Mutating a minibinder against a ribosomal-protein-alanine acetyltransferase

A phenylalanine on the target's first strand marked the site, beside a helix bearing both hydrophobic and charged side chains. The target was a ribosomal-protein-alanine acetyltransferase from Hyphomicrobiales, possibly a single domain of it, and the binder was a 68-residue minibinder.

Target sequence: MTFEIKNQVPEPETYLQLRKDCGLGGYELKAAELGLKNSLHAVMVFDGDDPIGMGRLVGDGGLFVQVTDIAVLPAYQGKGLGRMIMESLMSWSEVELPRSAYMSLIADVPANKLYEKFGFHETAPRSVGMARRVGTYP

Starting binder: MELLRKARRPGADPDALAEEFAALSAEEASEFMDALRNGDEEQTRMFYKILAYALKNGGRVVMPASDR

Predicted starting complex, target first:
């Protein structure tokens, strides 16, 4: 069984379906349409013509870059595809991002073990990650 | 494999080597990825450049299924 990885931004509906099928949180279609247009870089993994995984970089291309949307369909997990997605994103970053660009991510446990292979580390205790959704308040 | 030997030489050109990478079989591409994963920092940077150029402009990497 062989898979293909391409430099490609998913279509909004494909993106939303991949997130849903991977058990990730959803977004409004309008949010996906707007957000995907502003991807710094993206890759997709295919089994034949079927999209089965993705990964995205978002950011300003010089200072702050976030790794996000690393996903592989459950039936295709355990085959090293998440690692290949990360290798493809990191290789793009090596060529296209200036030195000193700051790359960050929020890792779902236990995916943090994958990201550690690429030099990502927890920033605690010096700092912590913090998050909220637009439209929510204390 | 010959591509790995070329990639390790001083002055290797990752753009030229990307064409050789793109022509690899799935098994040969897997061998390259293993070398990338086990290389020192300088090798990893060179192998990343080769991969990035191979994927550029619609290129693709064919990967075997692996439980790694």
């Amino acid at each position: 069984m062989t898979f293909e990885i391409k430099n490609q931004v998913p279509e909004p509906e494909t993106y939303l379906q991949l997130r849903k099928d991977c058990g990730l949180g959803g977004y409004e279609l309008k949010a996906a349409e707007l957000g995907l247009k502003n991807s710094l870089h993206a890759v997709m993994v295919f089994d034949g013509d079927d999209p089965i995984g993705m990964g995205r970089l978002v950011g300003d291309g010089g200072l702050f870059v976030q790794v996000t949307d690393i996903a592989v369909l459950p039936a295709y997990q355990g085959k090293g595809l998440g690692r290949m997605i990360m290798e493809s994103l990191m290789s793009w970053s090596e060529v296209e991002l200036p030195r000193s660009a700051y790359m960050s991510l929020i890792a779902d446990v236990p995916a943090n073990k994958l990201y550690e292979k690429f030099g990502f580390h927890e920033t605690a205790p010096r700092s912590v990650g913090m998050a909220r959704r637009v439209g929510t308040y204390p | 494999m010959e591509l790995l030997r070329k990639a390790r030489r001083p002055g290797a050109d990752p753009d030229a080597l990307a064409e050789e990478f793109a022509a690899l079989s799935a098994e040969e591409a897997s061998e390259f990825m293993d070398a990338l994963r086990n290389g020192d920092e300088e090798q990893t940077r060179m192998f990343y450049k080769i991969l990035a150029y191979a994927l550029k402009n619609g290129g693709r990497v064919v990967m075997p299924a692996s439980d790694r």

All structures were predicted, and each mutation's effect was inferred from the computed interface rather than measured. Each candidate was built on and compared with the template, the best design so far. Mutations were always in the binder.

Candidate 1 combined Y48Q, Y53L, L55E and V61Y. Y48 had touched target M90, S91 and E94, Y53 target V95, and both L55 and V61 target I5. The modelled interface deteriorated sharply, with no reliable placement of the binder. Putting polar groups at hydrophobic contacts may have hurt, but no mutation could be singled out.

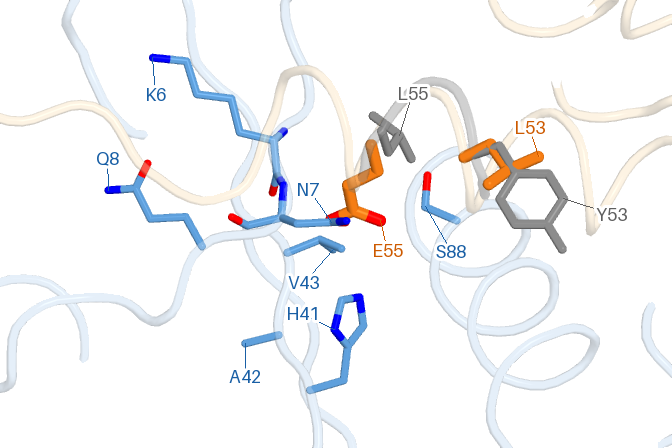
L55E and Y53L overlaid on the template's pose near target K6, N7 and S88, with old side chains gray, new ones orange and target residues blue. Dashes in these pictures mark polar contacts in a single prediction; some don't hold up in repeat predictions, and the text doesn't count them.

Candidate 2 carried Y48M, replacing the ring that lay against target M90, S91 and E94. The modelled interface deteriorated. Methionine kept target M90 and S91 and added a backbone hydrogen bond to the latter, but lost E94, suggesting that tyrosine covered this helix better.

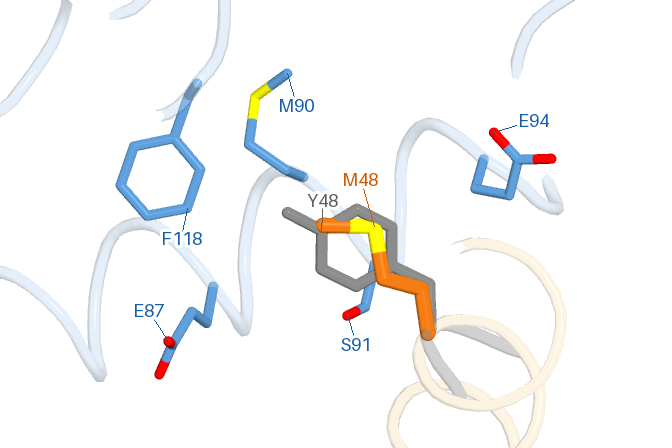
Y48M beside target M90, S91 and E94.

Candidate 3 introduced M63F in the binder's strand, where methionine had paired its backbone with target F3 and touched M84. The modelled interface improved, and this became the template. Phenylalanine kept both interactions and also packed against target F3, E4, I5 and L81. Its ring probably filled the hydrophobic pocket between strand and helix more completely.

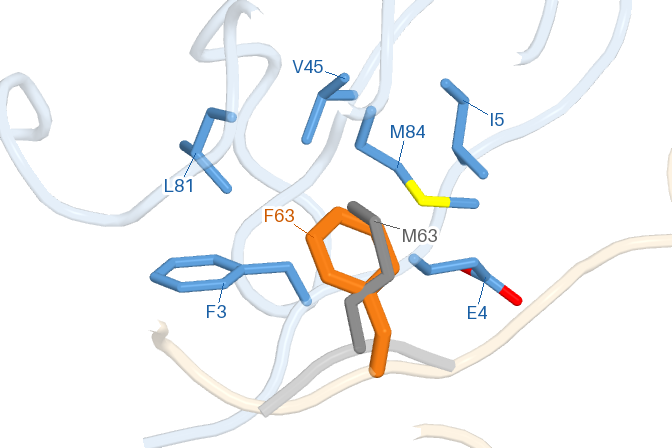
M63F among target F3, I5, L81 and M84.

In candidate 4, G59E replaced a loop glycine that had grazed target I5 and K6. The modelled interface deteriorated severely, and the binder's position became uncertain. An acid may have been unwelcome here, though the sparse contacts did not explain why.

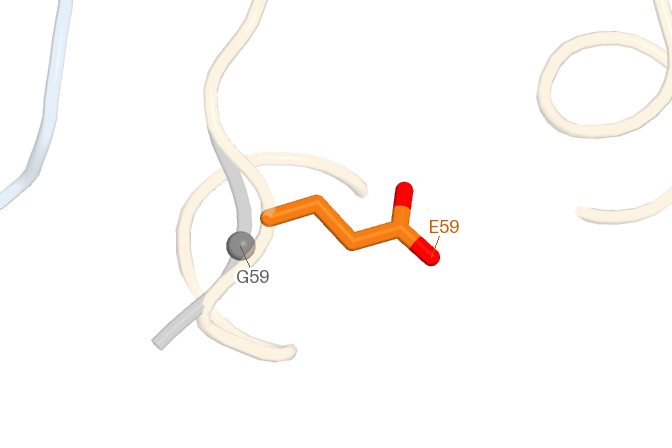
G59E, with no target residue close enough to draw.

Candidate 5 made R68P at the binder's end, which had formed a backbone hydrogen bond to target R83. The result was a deterioration of the modelled interface. Proline held no lasting contact, perhaps because its constrained backbone, lacking an amide hydrogen, suited that bond poorly.

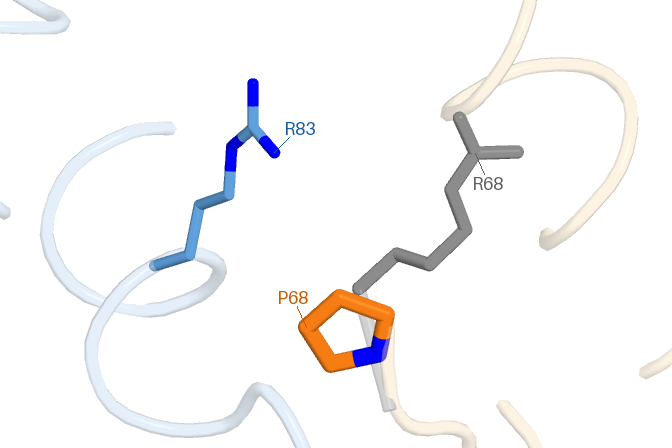
R68P near target R83.

Candidate 6 joined R45E, F47W, L51A and F63I. R45 had brushed target E94, F47 had touched target E87, L51 target M84, E87 and S91, and F63 had occupied the pocket. The modelled interface deteriorated greatly, leaving no credible pose. Shrinking two packing residues was a plausible cause, inseparable from the other changes.

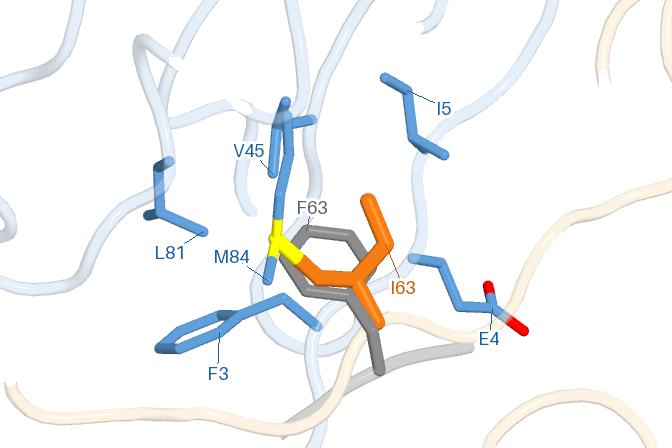
F63I of candidate 6 with target F3, I5, L81 and M84.

Candidate 7 carried A65F, at an alanine that had paired its backbone with target M1 and touched K79. The modelled interface deteriorated sharply. The ring added packing against target M1 and F3, but binder A26, M33 and F47 lost their respective contacts with target T2, M84 and E87. The extra bulk may have shifted the binder.

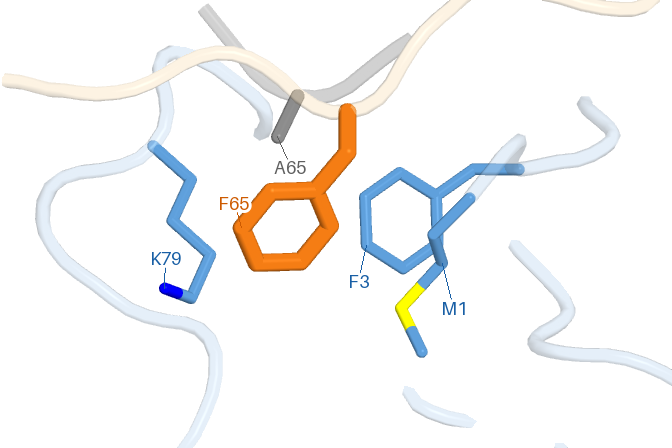
A65F beside target M1, F3 and K79.

Candidate 8 made F63I alone, replacing the ring that touched target F3, E4, I5, L81 and M84. Here the modelled interface deteriorated. Isoleucine preserved the backbone pairing but lost target E4 and L81, so the pocket seemed to require reach as well as hydrophobicity.

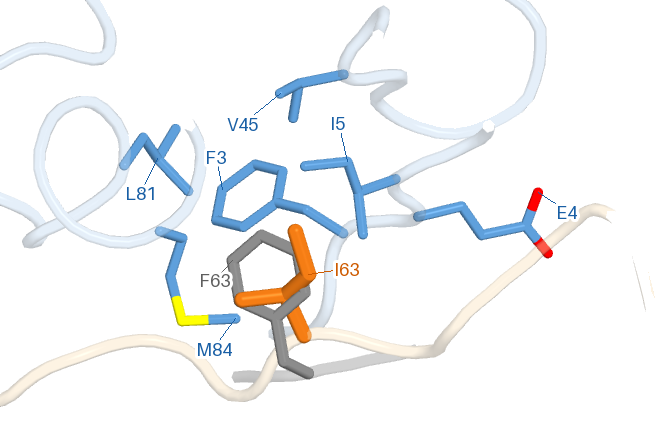
F63I among target F3, E4, I5, L81 and M84.

Candidate 9 combined A52Q, L55K, F63D and R68N. A52 had rested on target S91 and V95, L55 on target I5 and K6, and F63 in the pocket, while R68 had bonded to target R83. The modelled interface deteriorated so far that no pose could be trusted. Burying aspartate in a hydrophobic pocket was probably costly, although the other mutations could have contributed.

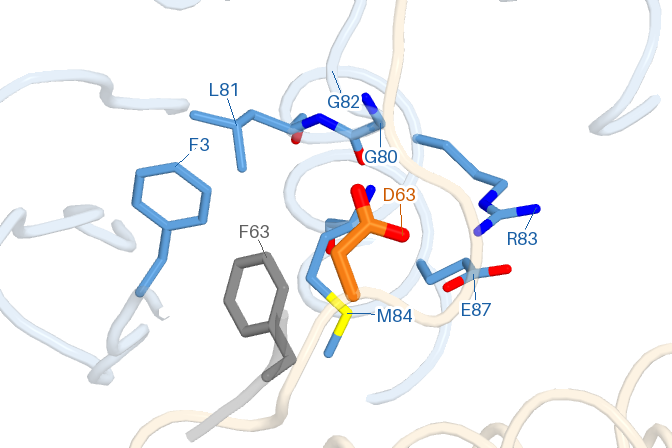
F63D overlaid on the template's pose near target F3, L81 and M84.

Candidate 10 introduced P64E, at a strand proline in marginal contact with target M1, T2 and F3. The modelled interface improved, and the mutation joined M63F in the template. Glutamate only grazed target M1 and T2, so contacts did not account for the gain. Removing proline may have allowed a more regular strand.

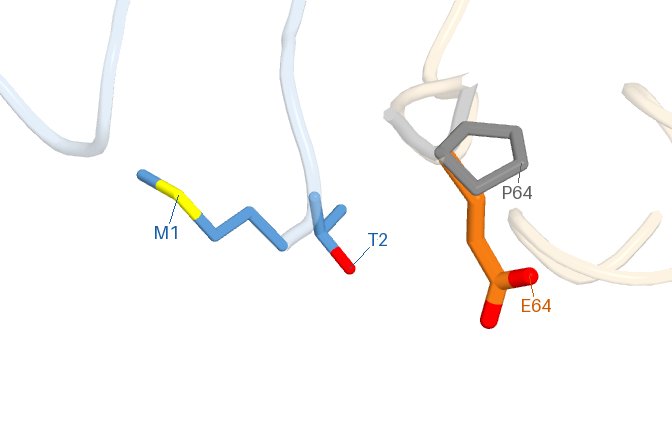
P64E beside target M1 and T2.

In candidate 11, R37K replaced an arginine that had lain against target R83 and formed a salt bridge with E87. A large deterioration of the modelled interface followed. Lysine kept the bridge and stayed near the like charge of target R83, but no longer packed against it. Arginine's flat guanidinium group can stack on another arginine, which may have mattered here.

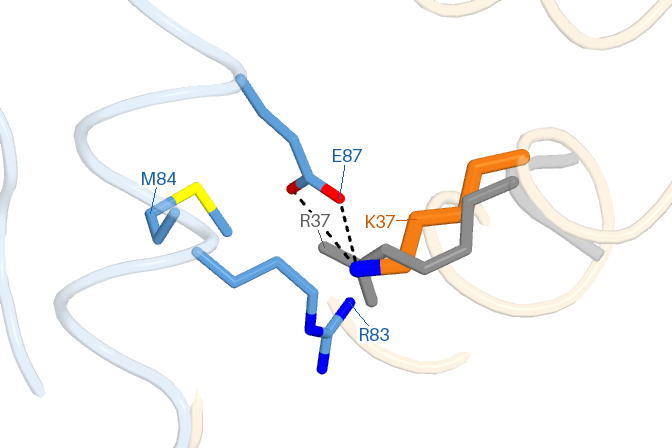
R37K near target R83, M84 and E87.

Candidate 12 carried R37F, G59L, R60K and D67S. R37 had bridged to target E87 and R60 to target E4, while G59 and D67 had hardly reached the target. The modelled interface deteriorated. F37 lay against target R83, K117 and F118, and K60 still touched target E4, but both salt bridges were gone. Their loss may have outweighed a new bridge from binder D34 to target R83.

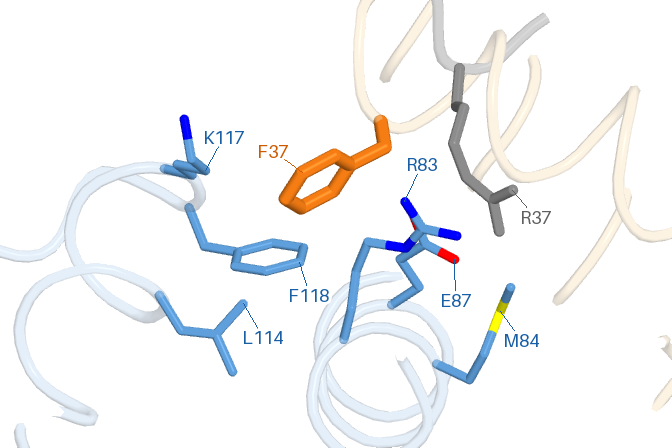
R37F with target R83, E87, K117 and F118.

Candidate 13 combined E19V, E27R, T44I and G59L. The first three positions had made no stable target contact, and G59 had skimmed target K6 and N7. The modelled interface improved, and all four entered the template. None of the new side chains held the target, but binder K56 gained a salt bridge to target E96, and binder Y48 and L55 gained packing while R60 lost some. The benefit appeared indirect and could not be assigned to one mutation.

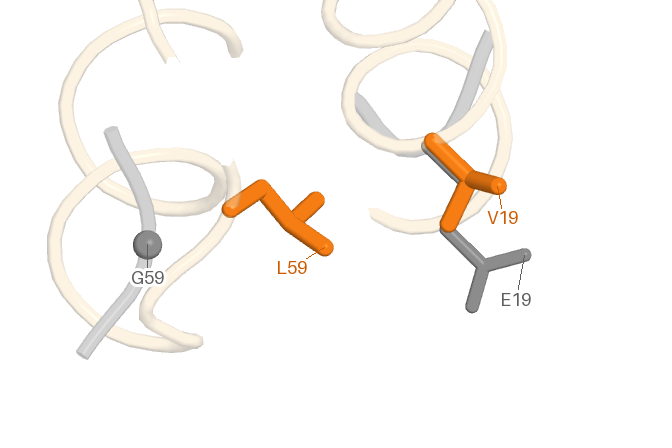
G59L and E19V, with no target residue near enough to show.

Candidate 14 made M33L, F47M, A52G and F63I. M33 had touched target M84, F47 target E87, A52 target S91 and V95, and F63 the pocket. The modelled interface deteriorated markedly. L33 and M47 kept their partners, but G52 lost target V95 and I63 packed only against target M84. Thinner packing along both helix and strand was the likely cause.

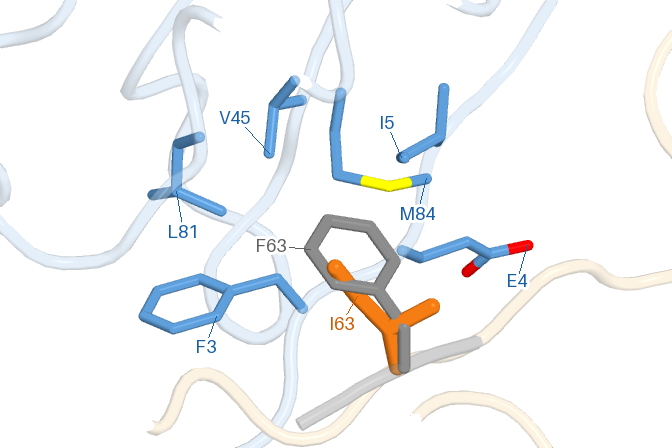
F63I of candidate 14 with target F3, I5, L81 and M84.

Candidate 15 joined L55K, K56E, E64L and A65L. L55 had touched target I5 and K6, K56 had bridged to target E96, E64 had grazed target M1 and T2, and A65 had rested on target F3 and K79. The modelled interface deteriorated severely, with no dependable pose. Charge repulsion and crowding at position 65 were possible contributors.

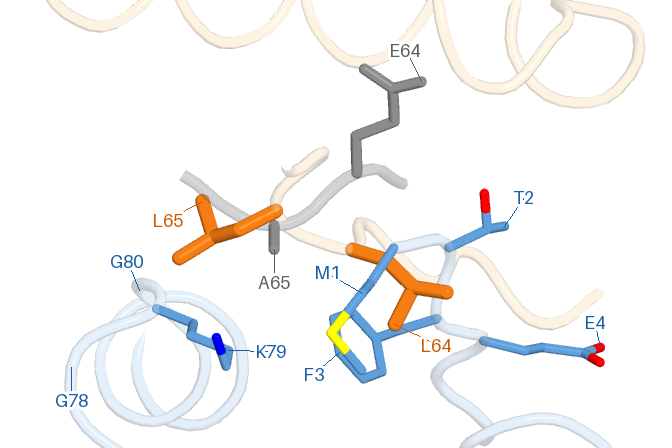
A65L and E64L overlaid on the template's pose near target M1, T2, F3 and K79.

Candidate 16 carried F63M, returning methionine to where the ring had touched target F3, I5, L81 and M84. The modelled interface deteriorated sharply. Methionine retained the backbone pairing and target L81 and M84, but lost packing against F3 and I5. This supported the idea that the ring tied both sides of the pocket together.

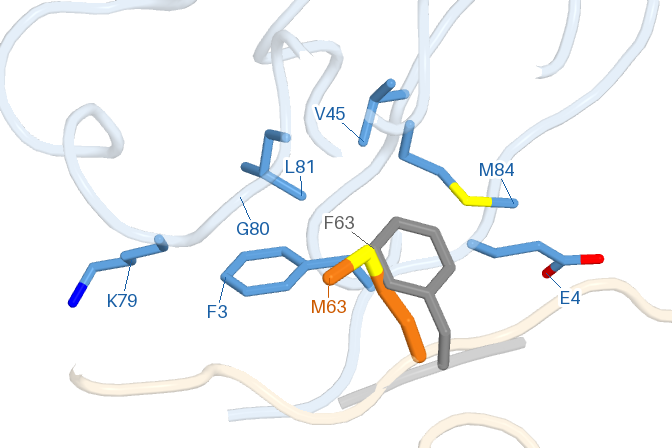
F63M among target F3, L81 and M84.

Candidate 17 combined D34E, L51H, Y53E and E64D. L51 had touched target M84, E87, S88 and S91, and Y53 target V95, while D34 and E64 had been peripheral. The modelled interface deteriorated greatly. E34 bridged to target R83 and H51 hydrogen-bonded to target S88, but H51 lost target M84 and E87, and E53 lost target V95. The new polar bonds apparently did not repay the lost packing.

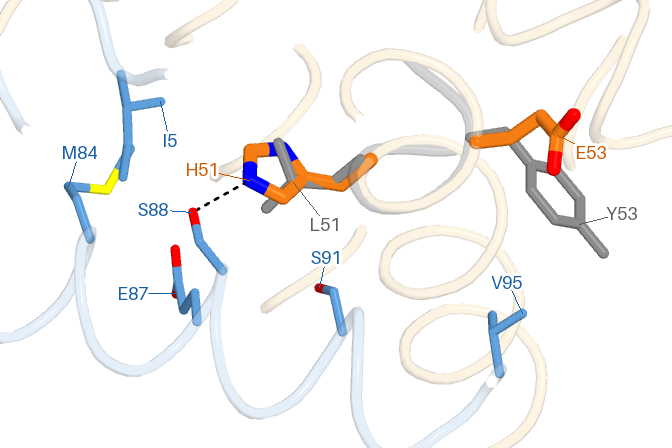
L51H and Y53E near target M84, S88, S91 and V95.

The best design was candidate 13, carrying E19V, E27R, T44I, G59L, M63F and P64E. Its modelled interface was confidently predicted and greatly improved over the start.

Final binder: MELLRKARRPGADPDALAVEFAALSAREASEFMDALRNGDEEQIRMFYKILAYALKNGLRVVFEASDR

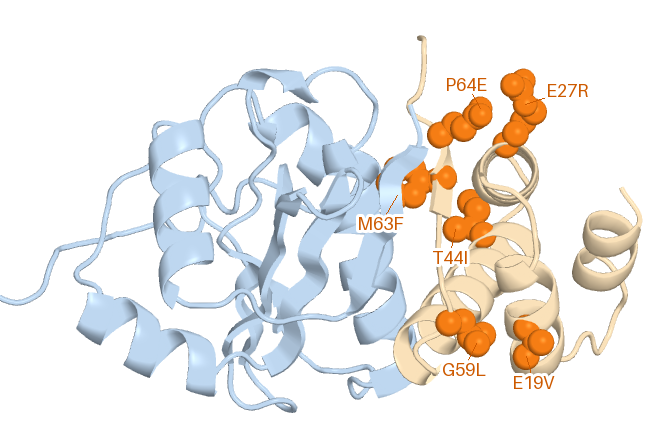
The final complex, with the target pale blue, the binder pale orange and side chains differing from the start as orange spheres.

The predictions favored a binder whose backbone at V61, F63 and A65 paired with target I5, F3 and M1. Phenylalanine at binder position 63 did better than methionine or isoleucine, apparently by spanning the pocket from target F3 and I5 to L81 and M84. Next to it, glutamate was preferred to proline at 64, and a small alanine to phenylalanine at 65.

Along the target helix, the predictions favored tyrosine at binder position 48 and arginine at 37, against target R83 and E87. Hydrophobic packing by binder L51, A52, Y53 and L55, and salt bridges from binder K56 and R60 to target E96 and E4, also seemed useful, though these were changed only in combinations. The predictions argued against glutamate at binder position 59, proline at 68 and, less certainly, trading hydrophobic packing for polar or charged side chains.